# Side-chain swaps in a minibinder against a *Parabacteroides distasonis* protein

The target is an endonuclease/exonuclease/phosphatase family protein from *Parabacteroides distasonis*, possibly a single domain of it.

Target sequence: MSLPGKEEPRVLLCLEYKDYILFNTHFSLDKESRIESIKVINQIATEYDKPIIITGDFNMTPGSNEFEAMKSKWQLLSDPSIKTYPADRPRLRLDYIYGDMKKNFKVTKDVVVDVMSSDHLPLYIDVEF

Starting binder: MVKVRVIDLSAEDFLKFKNGEDLPLQKALDEIIQDGKDKGIPVVIAGPFALQEDAEKNIPILI

Co-folded model of the target and the binder:
């Protein structure tokens, strides 16, 4: 699934598992493309009856317009106060995990992993639904 | 009730993991994966790529 990007198109990877859908994405560096990507993702999400988890690098920070735009259709499952980028001296939160509104997602673990990594710190959650 | 552990790596670290390359975070990742197995929680590992041509390389790993 194609998403807009100023320098090149981005993608939305969509994988259907038995009980849920996984979306994975890496948003563009330009704000207008990120806003449009959210609209495209919201439209694609209507094609599935199963609950959806989306994860990736959204290239957006808490308090931005695009971060707020995600809230209308998506439940944030990871704590946005913990920074992920750059990995060696984290000062921005760019990476998130969301669930859509089809189910109530209960987060039982939420970790940004403080390890030697490339450009972003890894993160993981445990979720039940 | 569905349970899942979702792990998100940088694109570079995901590729290194997938390809069996030297990955500094490998020990931490192995421990996170094993903890999920010990708890009976399926683990999915994702690493977002920017380029459409890399989409097949970006397929999340289910454990």
């Amino acid at each position: 699934m194609s998403l807009p990007g100023k320098e090149e198109p981005r993608v939305l990877l969509c994988l259907e598992y038995k009980d849920y859908i996984l979306f994975n994405t890496h948003f563009s560096l330009d704000k207008e493309s990120r806003i449009e990507s959210i609209k495209v993702i919201n439209q694609i999400a209507t094609e599935y009856d199963k609950p959806i988890i989306i994860t990736g690098d959204f290239n957006m920070t808490p308090g931005s317009n695009e971060f707020e735009a995600m809230k209308s259709k998506w439940q944030l499952l990871s704590d946005p106060s913990i920074k992920t980028y750059p990995a060696d001296r984290p000062r921005l939160r760019l990476d998130y995990i969301y669930g859509d509104m089809k189910k109530n997602f209960k987060v039982t673990k939420d970790v940004v992993v403080d390890v030697m990594s490339s450009d972003h710190l890894p993160l993981y959650i445990d979720v039940e639904f | 009730m569905v349970k899942v552990r979702v792990i998100d790596l940088s694109a570079e670290d995901f590729l290194k993991f997938k390809n069996g390359e030297d990955l500094p975070l490998q020990k931490a990742l192995d421990e996170i994966i094993q903890d999920g197995k010990d708890k009976g929680i399926p683990v999915v590992i994702a690493g977002p790529f920017a380029l459409q041509e890399d989409a097949e390389k970006n397929i999340p790993i289910l454990i």

All structures and changes in binding described here are computational predictions, and none has been confirmed by measurement.

## V4L and L62K

Together, V4L in the binder's first strand and L62K in its last are predicted to improve binding. Leu4 keeps valine's backbone hydrogen bonding with target Val127, and its longer side chain reaches target Tyr20. Leu62 rests against target Tyr17, whereas Lys62 only grazes target Cys14. The whole binder also shifts, so neither swap can be credited alone. This design becomes the current lead.

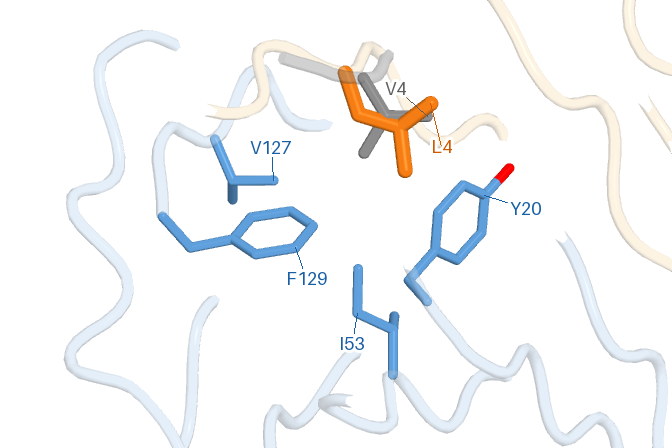
V4L near target Tyr20, Ile53, Val127 and Phe129, with the old side chain gray, the new one orange and target residues blue. Dashes in these pictures mark polar contacts in a single prediction; some don't hold up in repeat predictions, and the text doesn't count them.

## D13N and I59V

Combining D13N in the first helix with I59V in a loop leaves predicted binding about the same. Asn13 loses aspartate's hydrogen bond to target Ser117 but bonds to Ser118 and the His120 backbone, so a neutral amide appears to serve here too. Val59 gives up isoleucine's faint contact with target Glu16 and Tyr17. Neither swap is kept.

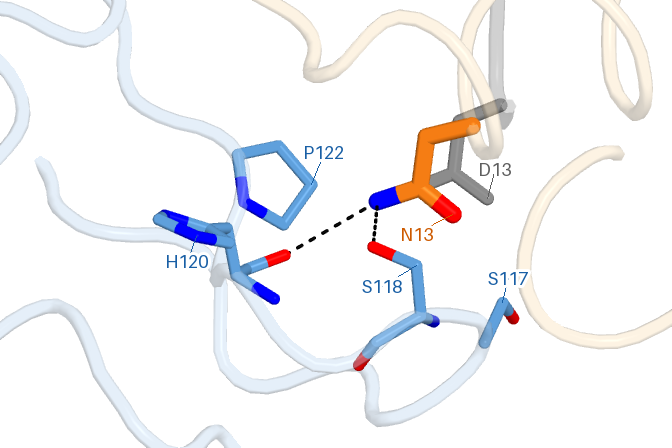
D13N beside target Ser117, Ser118, His120 and Pro122.

## D13N and L25K

Paired with L25K in the second helix, D13N is predicted to impair binding severely. Asn13 preserves the hydrogen bonds to target Ser117 and Ser118. Lys25 still meets target Val115 and Ser117 but loses leucine's packing against Pro122. Since the previous step tolerates D13N, the likelier cause is a charged side chain on this nonpolar patch. The current lead stands.

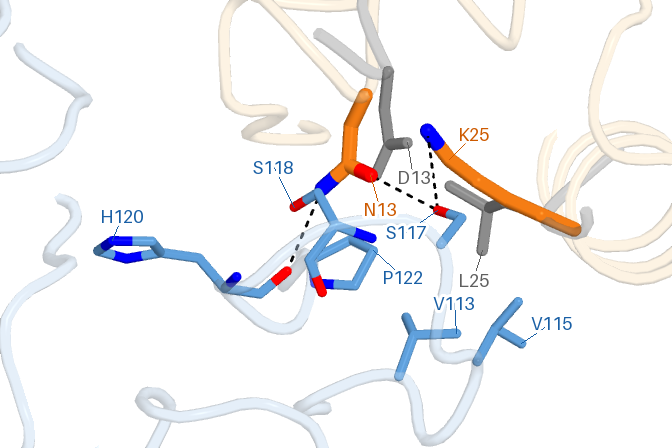
L25K and D13N near target Val113, Val115, Ser117, Ser118, His120 and Pro122.

## S10I

S10I, in the loop after the first strand, has no clear effect on predicted binding and is not retained. Serine's hydrogen bond to target Ser118 gives way to isoleucine packing against target His120, and the two may roughly offset each other.

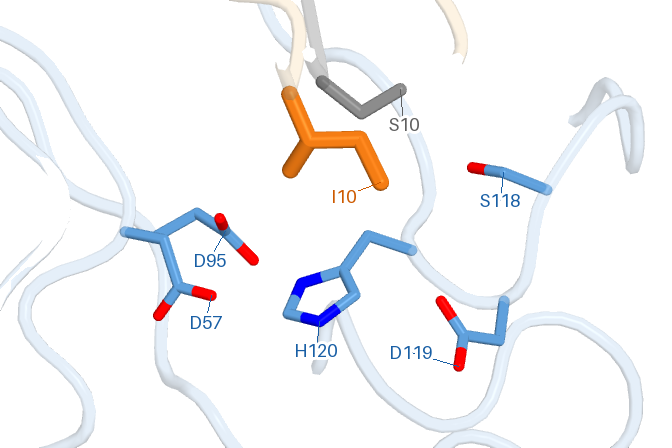
S10I with target Asp57, Asp95, Ser118, Asp119 and His120.

## M1K and P24R

This step introduces M1K at the N-terminus and P24R just before the second helix, and predicted binding holds steady. Lys1 keeps methionine's contact with target Glu128, without forming a salt bridge, and loses Phe129. Arg24 exchanges proline's packing on target Ser117 for a hydrogen bond to the Met116 backbone. Both swaps are set aside.

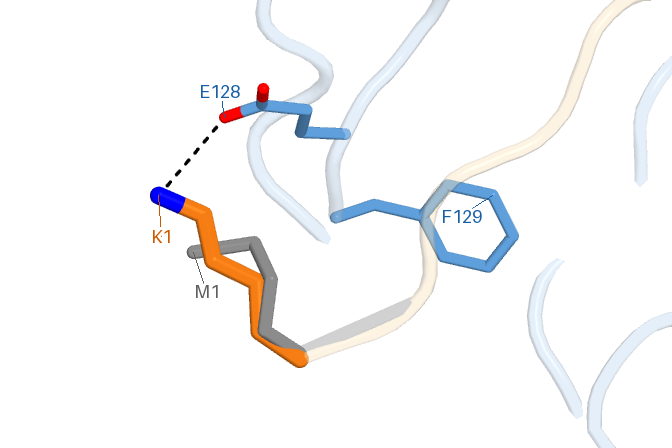
M1K next to target Glu128 and Phe129.

## S10A and P24G

The loop swaps S10A and P24G make little difference to predicted binding and are dropped. Ala10 lacks the hydroxyl that bonds to target Ser118, and Gly24 loses proline's contact with target Ser117, only brushing Val115. Neither original contact seems essential.

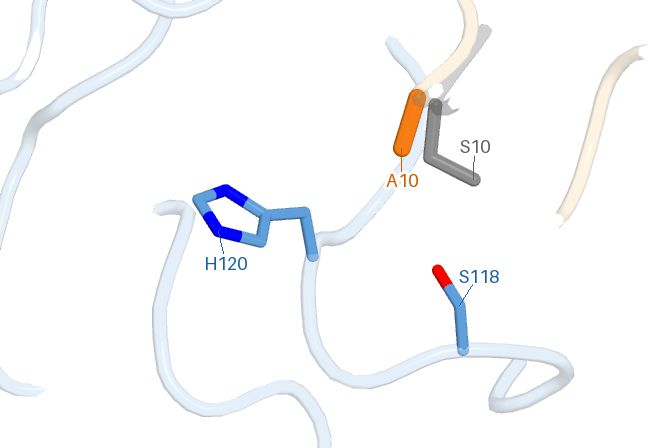
S10A near target Ser118 and His120.

## M1Y and V44S

With M1Y at the N-terminus and V44S in the second strand, binding is predicted to stay level. Tyr1 adds a hydrogen bond to target Glu128 but loses Phe129. The small, polar Ser44 gives up valine's packing against target Tyr17. Gains and losses may cancel, and the current lead is unchanged.

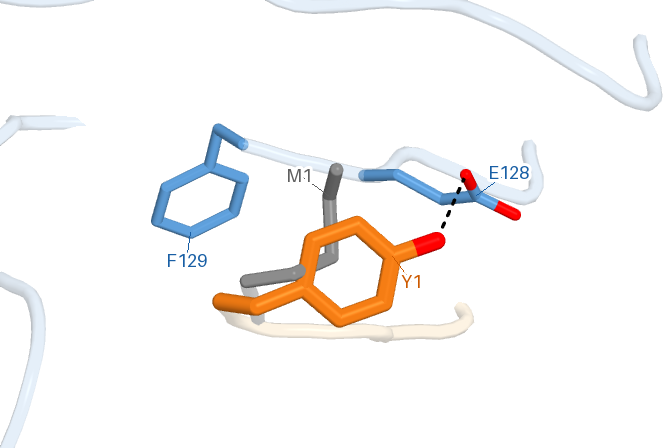
M1Y beside target Glu128 and Phe129.

## E12D

Shortening an acidic side chain in the first helix with E12D leaves predicted binding essentially unchanged. Glu12 lies against target Ser118, which Asp12 hardly reaches, suggesting that this contact contributes little. Glutamate stays.

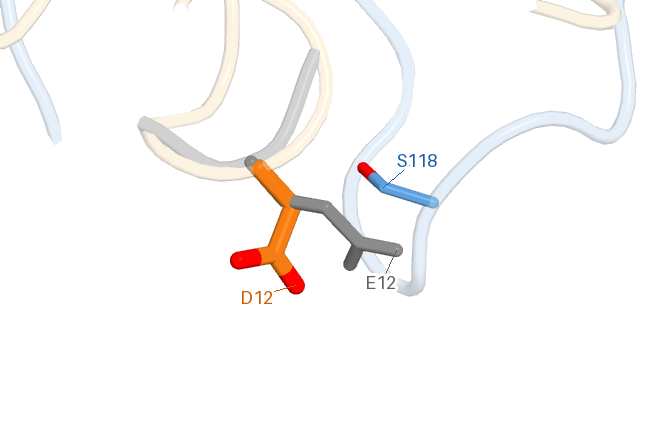
E12D next to target Ser118.

## L4V and Q52E

The reversion L4V, together with Q52E in the third helix, is predicted to have no appreciable effect on binding. Val4 loses target Tyr20 but remains paired with the Val127 backbone, while Glu52 loses glutamine's marginal contact with target Tyr17. This casts doubt on the Tyr20 contact as the sole source of the first step's gain. Neither swap is carried forward.

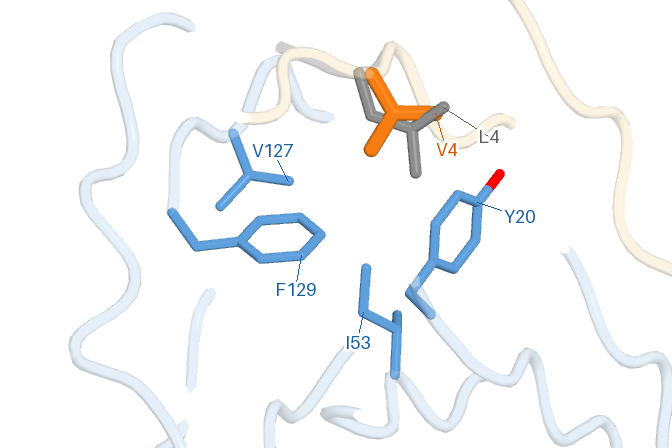
L4V among target Tyr20, Ile53, Val127 and Phe129.

## V6I and F49L

V6I in the first strand and F49L in a loop yield about the same predicted binding, and neither is adopted. Like valine, Ile6 packs against target Ile53 and Ile125 and pairs with the Ile125 backbone, as expected of a similar branched, nonpolar residue. Binder position 49 only skims target Leu13 with either side chain.

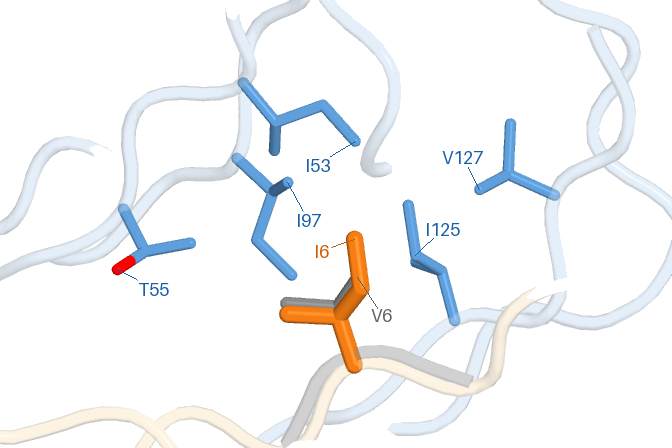
V6I among target Ile53, Thr55, Ile97, Ile125 and Val127.

## L4Y and D8Y

Placing tyrosines in the first strand through L4Y and D8Y is predicted to neither improve nor impair binding. Tyr4 keeps target Tyr20, reaches Phe129 and hydrogen-bonds to Asp19. Tyr8 removes aspartate's like-charge approach to target Asp95, and its hydrogen bond goes to the Asp57 backbone instead of Gly56. Strand pairing persists, but binder Val6 loses target Ile53, which may offset the gains. The current lead remains.

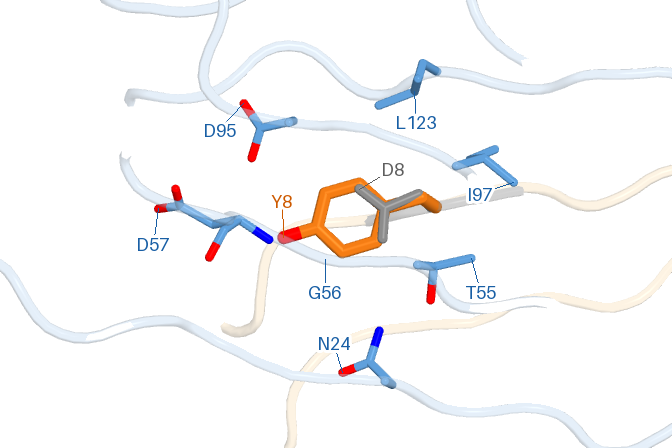
D8Y with target Asn24, Thr55, Gly56, Asp57, Asp95, Ile97 and Leu123.

## L51S

L51S, in the loop before the third helix, is predicted to improve binding. Leu51 has no stable contact with the target, and Ser51 only brushes target Val11, so direct contact hardly explains the gain. Nearby, binder Pro48 gains a backbone hydrogen bond to target His26, and farther off, binder Val6 reaches target Ile97. A small polar residue may let the loop settle better than an unengaged leucine does. This design becomes the current lead.

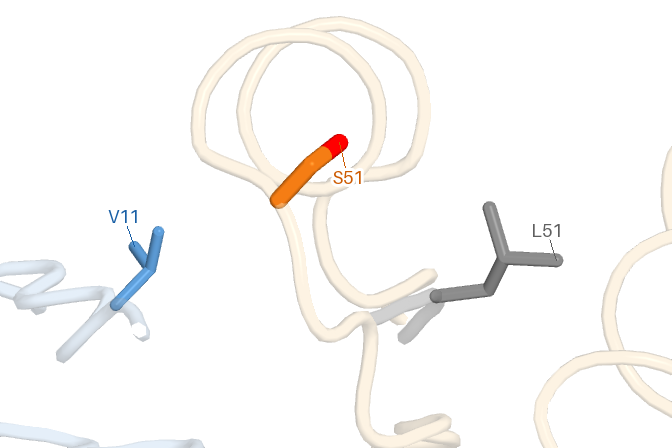
L51S near target Val11, with the old binder superimposed on the new pose.

## K62N

Predicted binding is similar after K62N in the last strand. In the current lead, Lys62 lies against target Tyr17, and Asn62 keeps this contact while adding a hydrogen bond. Elsewhere, binder Pro24 and Leu25 lose contacts around target Val115 and Ser117, perhaps cancelling the benefit. Lysine is retained.

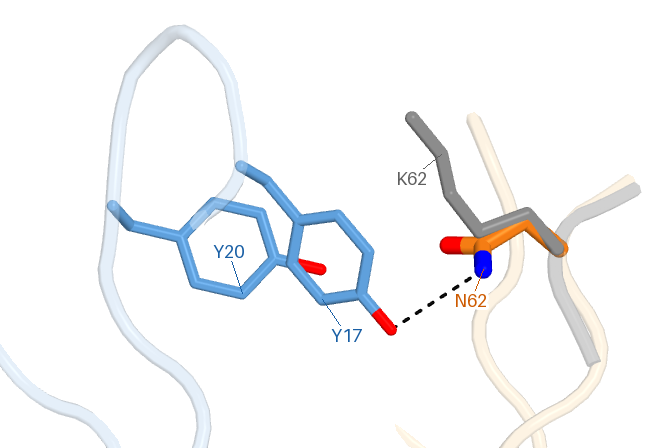
K62N beside target Tyr17 and Tyr20.

## G47I

The loop swap G47I is predicted to impair binding sharply and is discarded. Gly47 makes only faint contact with target Asn24, whereas Ile47 forms a backbone hydrogen bond to it, and binder Ile59 loses target Leu13. These modest changes do not explain so large a drop. The loop may need glycine's small size or its freedom to adopt backbone angles that isoleucine disfavors.

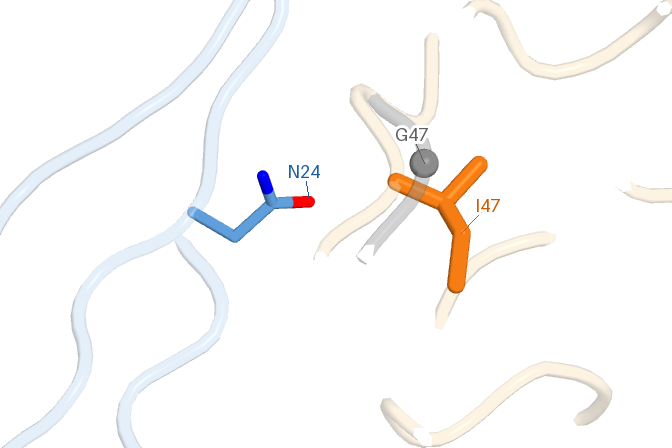
G47I next to target Asn24.

## P48S and K62L

P48S in the same loop and the reversion K62L together leave predicted binding where it is. Ser48 keeps the backbone hydrogen bond to target His26 and replaces proline's packing against His26, Gly56 and Asp57 with a hydrogen bond to the Asp57 backbone. Leu62 loses target Tyr17 and only grazes Tyr20. Neither swap is kept.

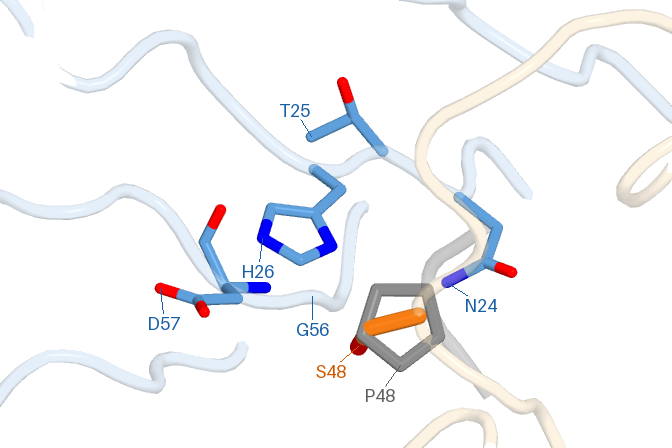
P48S with target Asn24, Thr25, His26, Gly56 and Asp57.

## I41L

I41L, in the loop before the second strand, produces no clear change in predicted binding and is not adopted. Leu41 sits more closely against target Asp126 than isoleucine does, but a nonpolar side chain probably gains little from an acidic neighbor.

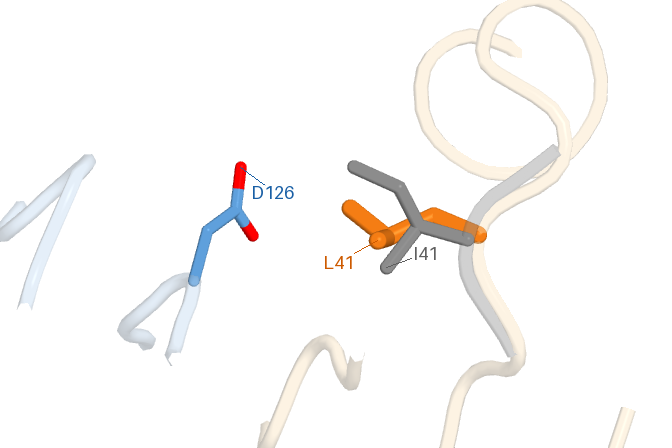
I41L beside target Asp126.

## P48S and S51N

When P48S is combined with S51N, binding is predicted to match that of the current lead, which stays in place. Ser48 again hydrogen-bonds to target His26 and the Asp57 backbone, apparently making up for proline's lost packing. Asn51, like serine, scarcely meets target Val11, consistent with this position accepting small polar residues.

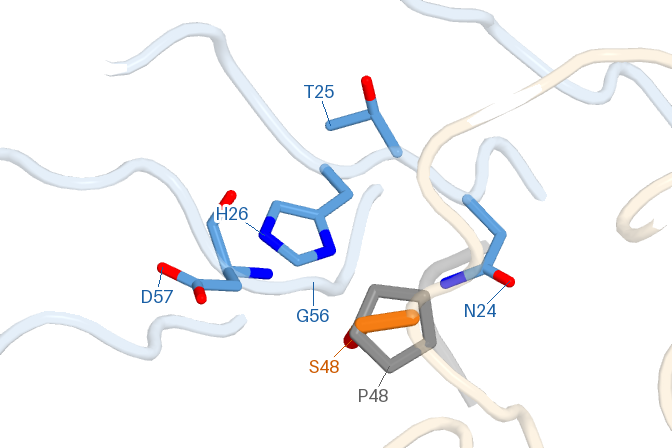
P48S near target Asn24, Thr25, His26, Gly56 and Asp57.

## A55M

A55M in the third helix is predicted to impair binding and is not kept. Ala55 lightly contacts target Val11 and Leu13, and the larger methionine only brushes Leu13. Farther away, binder Pro24 and Leu25 lose contacts with target Ser117 and Pro122, and binder Glu12 approaches the like-charged target Asp119. The extra bulk may unsettle the pose without adding useful packing.

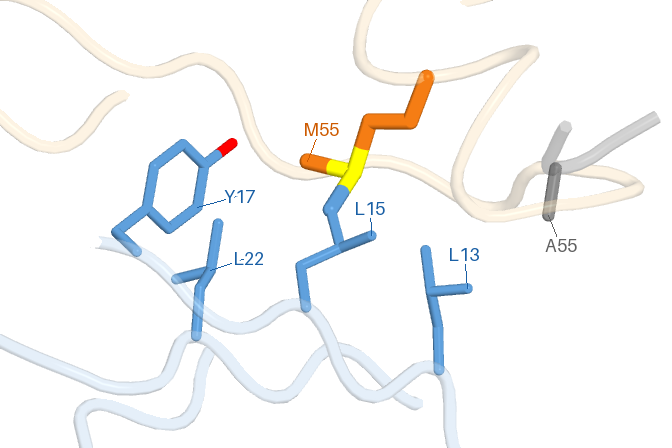
A55M near target Leu13, Leu15, Tyr17 and Leu22, with the old binder superimposed on the new pose.

## The final design

The best design carries V4L, L51S and L62K. It is predicted to bind far better than the starting binder, and its interface is modelled with confidence.

Final binder: MVKLRVIDLSAEDFLKFKNGEDLPLQKALDEIIQDGKDKGIPVVIAGPFASQEDAEKNIPIKI

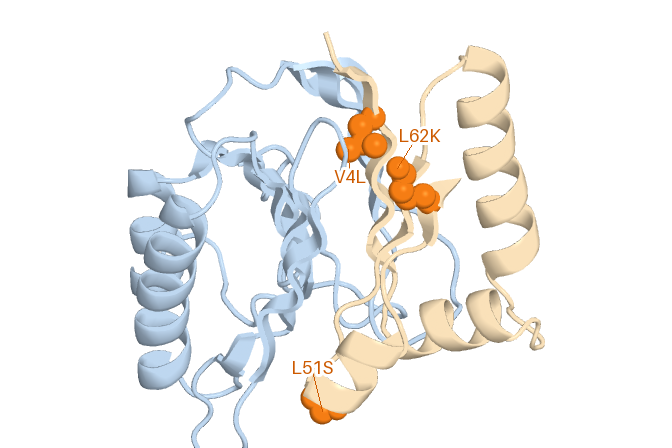
The final complex, with the target pale blue, the binder pale orange and side chains that differ from the start as orange spheres.

## What the predictions favor

The predictions favor a binder strand that pairs with the target's edge strand, with binder positions 2, 4, 6 and 8 bonding to the backbone of target Phe129, Val127, Ile125 and Leu123. Position 4 accepts valine, leucine or tyrosine, and position 6 suits valine or isoleucine. Binder Arg5 forms a salt bridge to target Asp126, though its importance is untested.

At the target's Val115 to Pro122 loop, the models favor a hydrogen-bonding aspartate or asparagine at binder position 13 and a nonpolar leucine at 25. Near target Asn24 and His26, they favor glycine at binder position 47, proline or serine at 48, and a small polar residue at 51. Binder Pro60 covers target Leu13, Leu15 and Leu22, while alanine is preferred to methionine at 55. Binder positions 1, 10, 12, 24 and 62 appear tolerant.

The predictions argue against bulk at binder positions 47 and 55 and, less directly, against lysine at 25. An added contact alone is a poor guide, since several swaps gain one without improving predicted binding.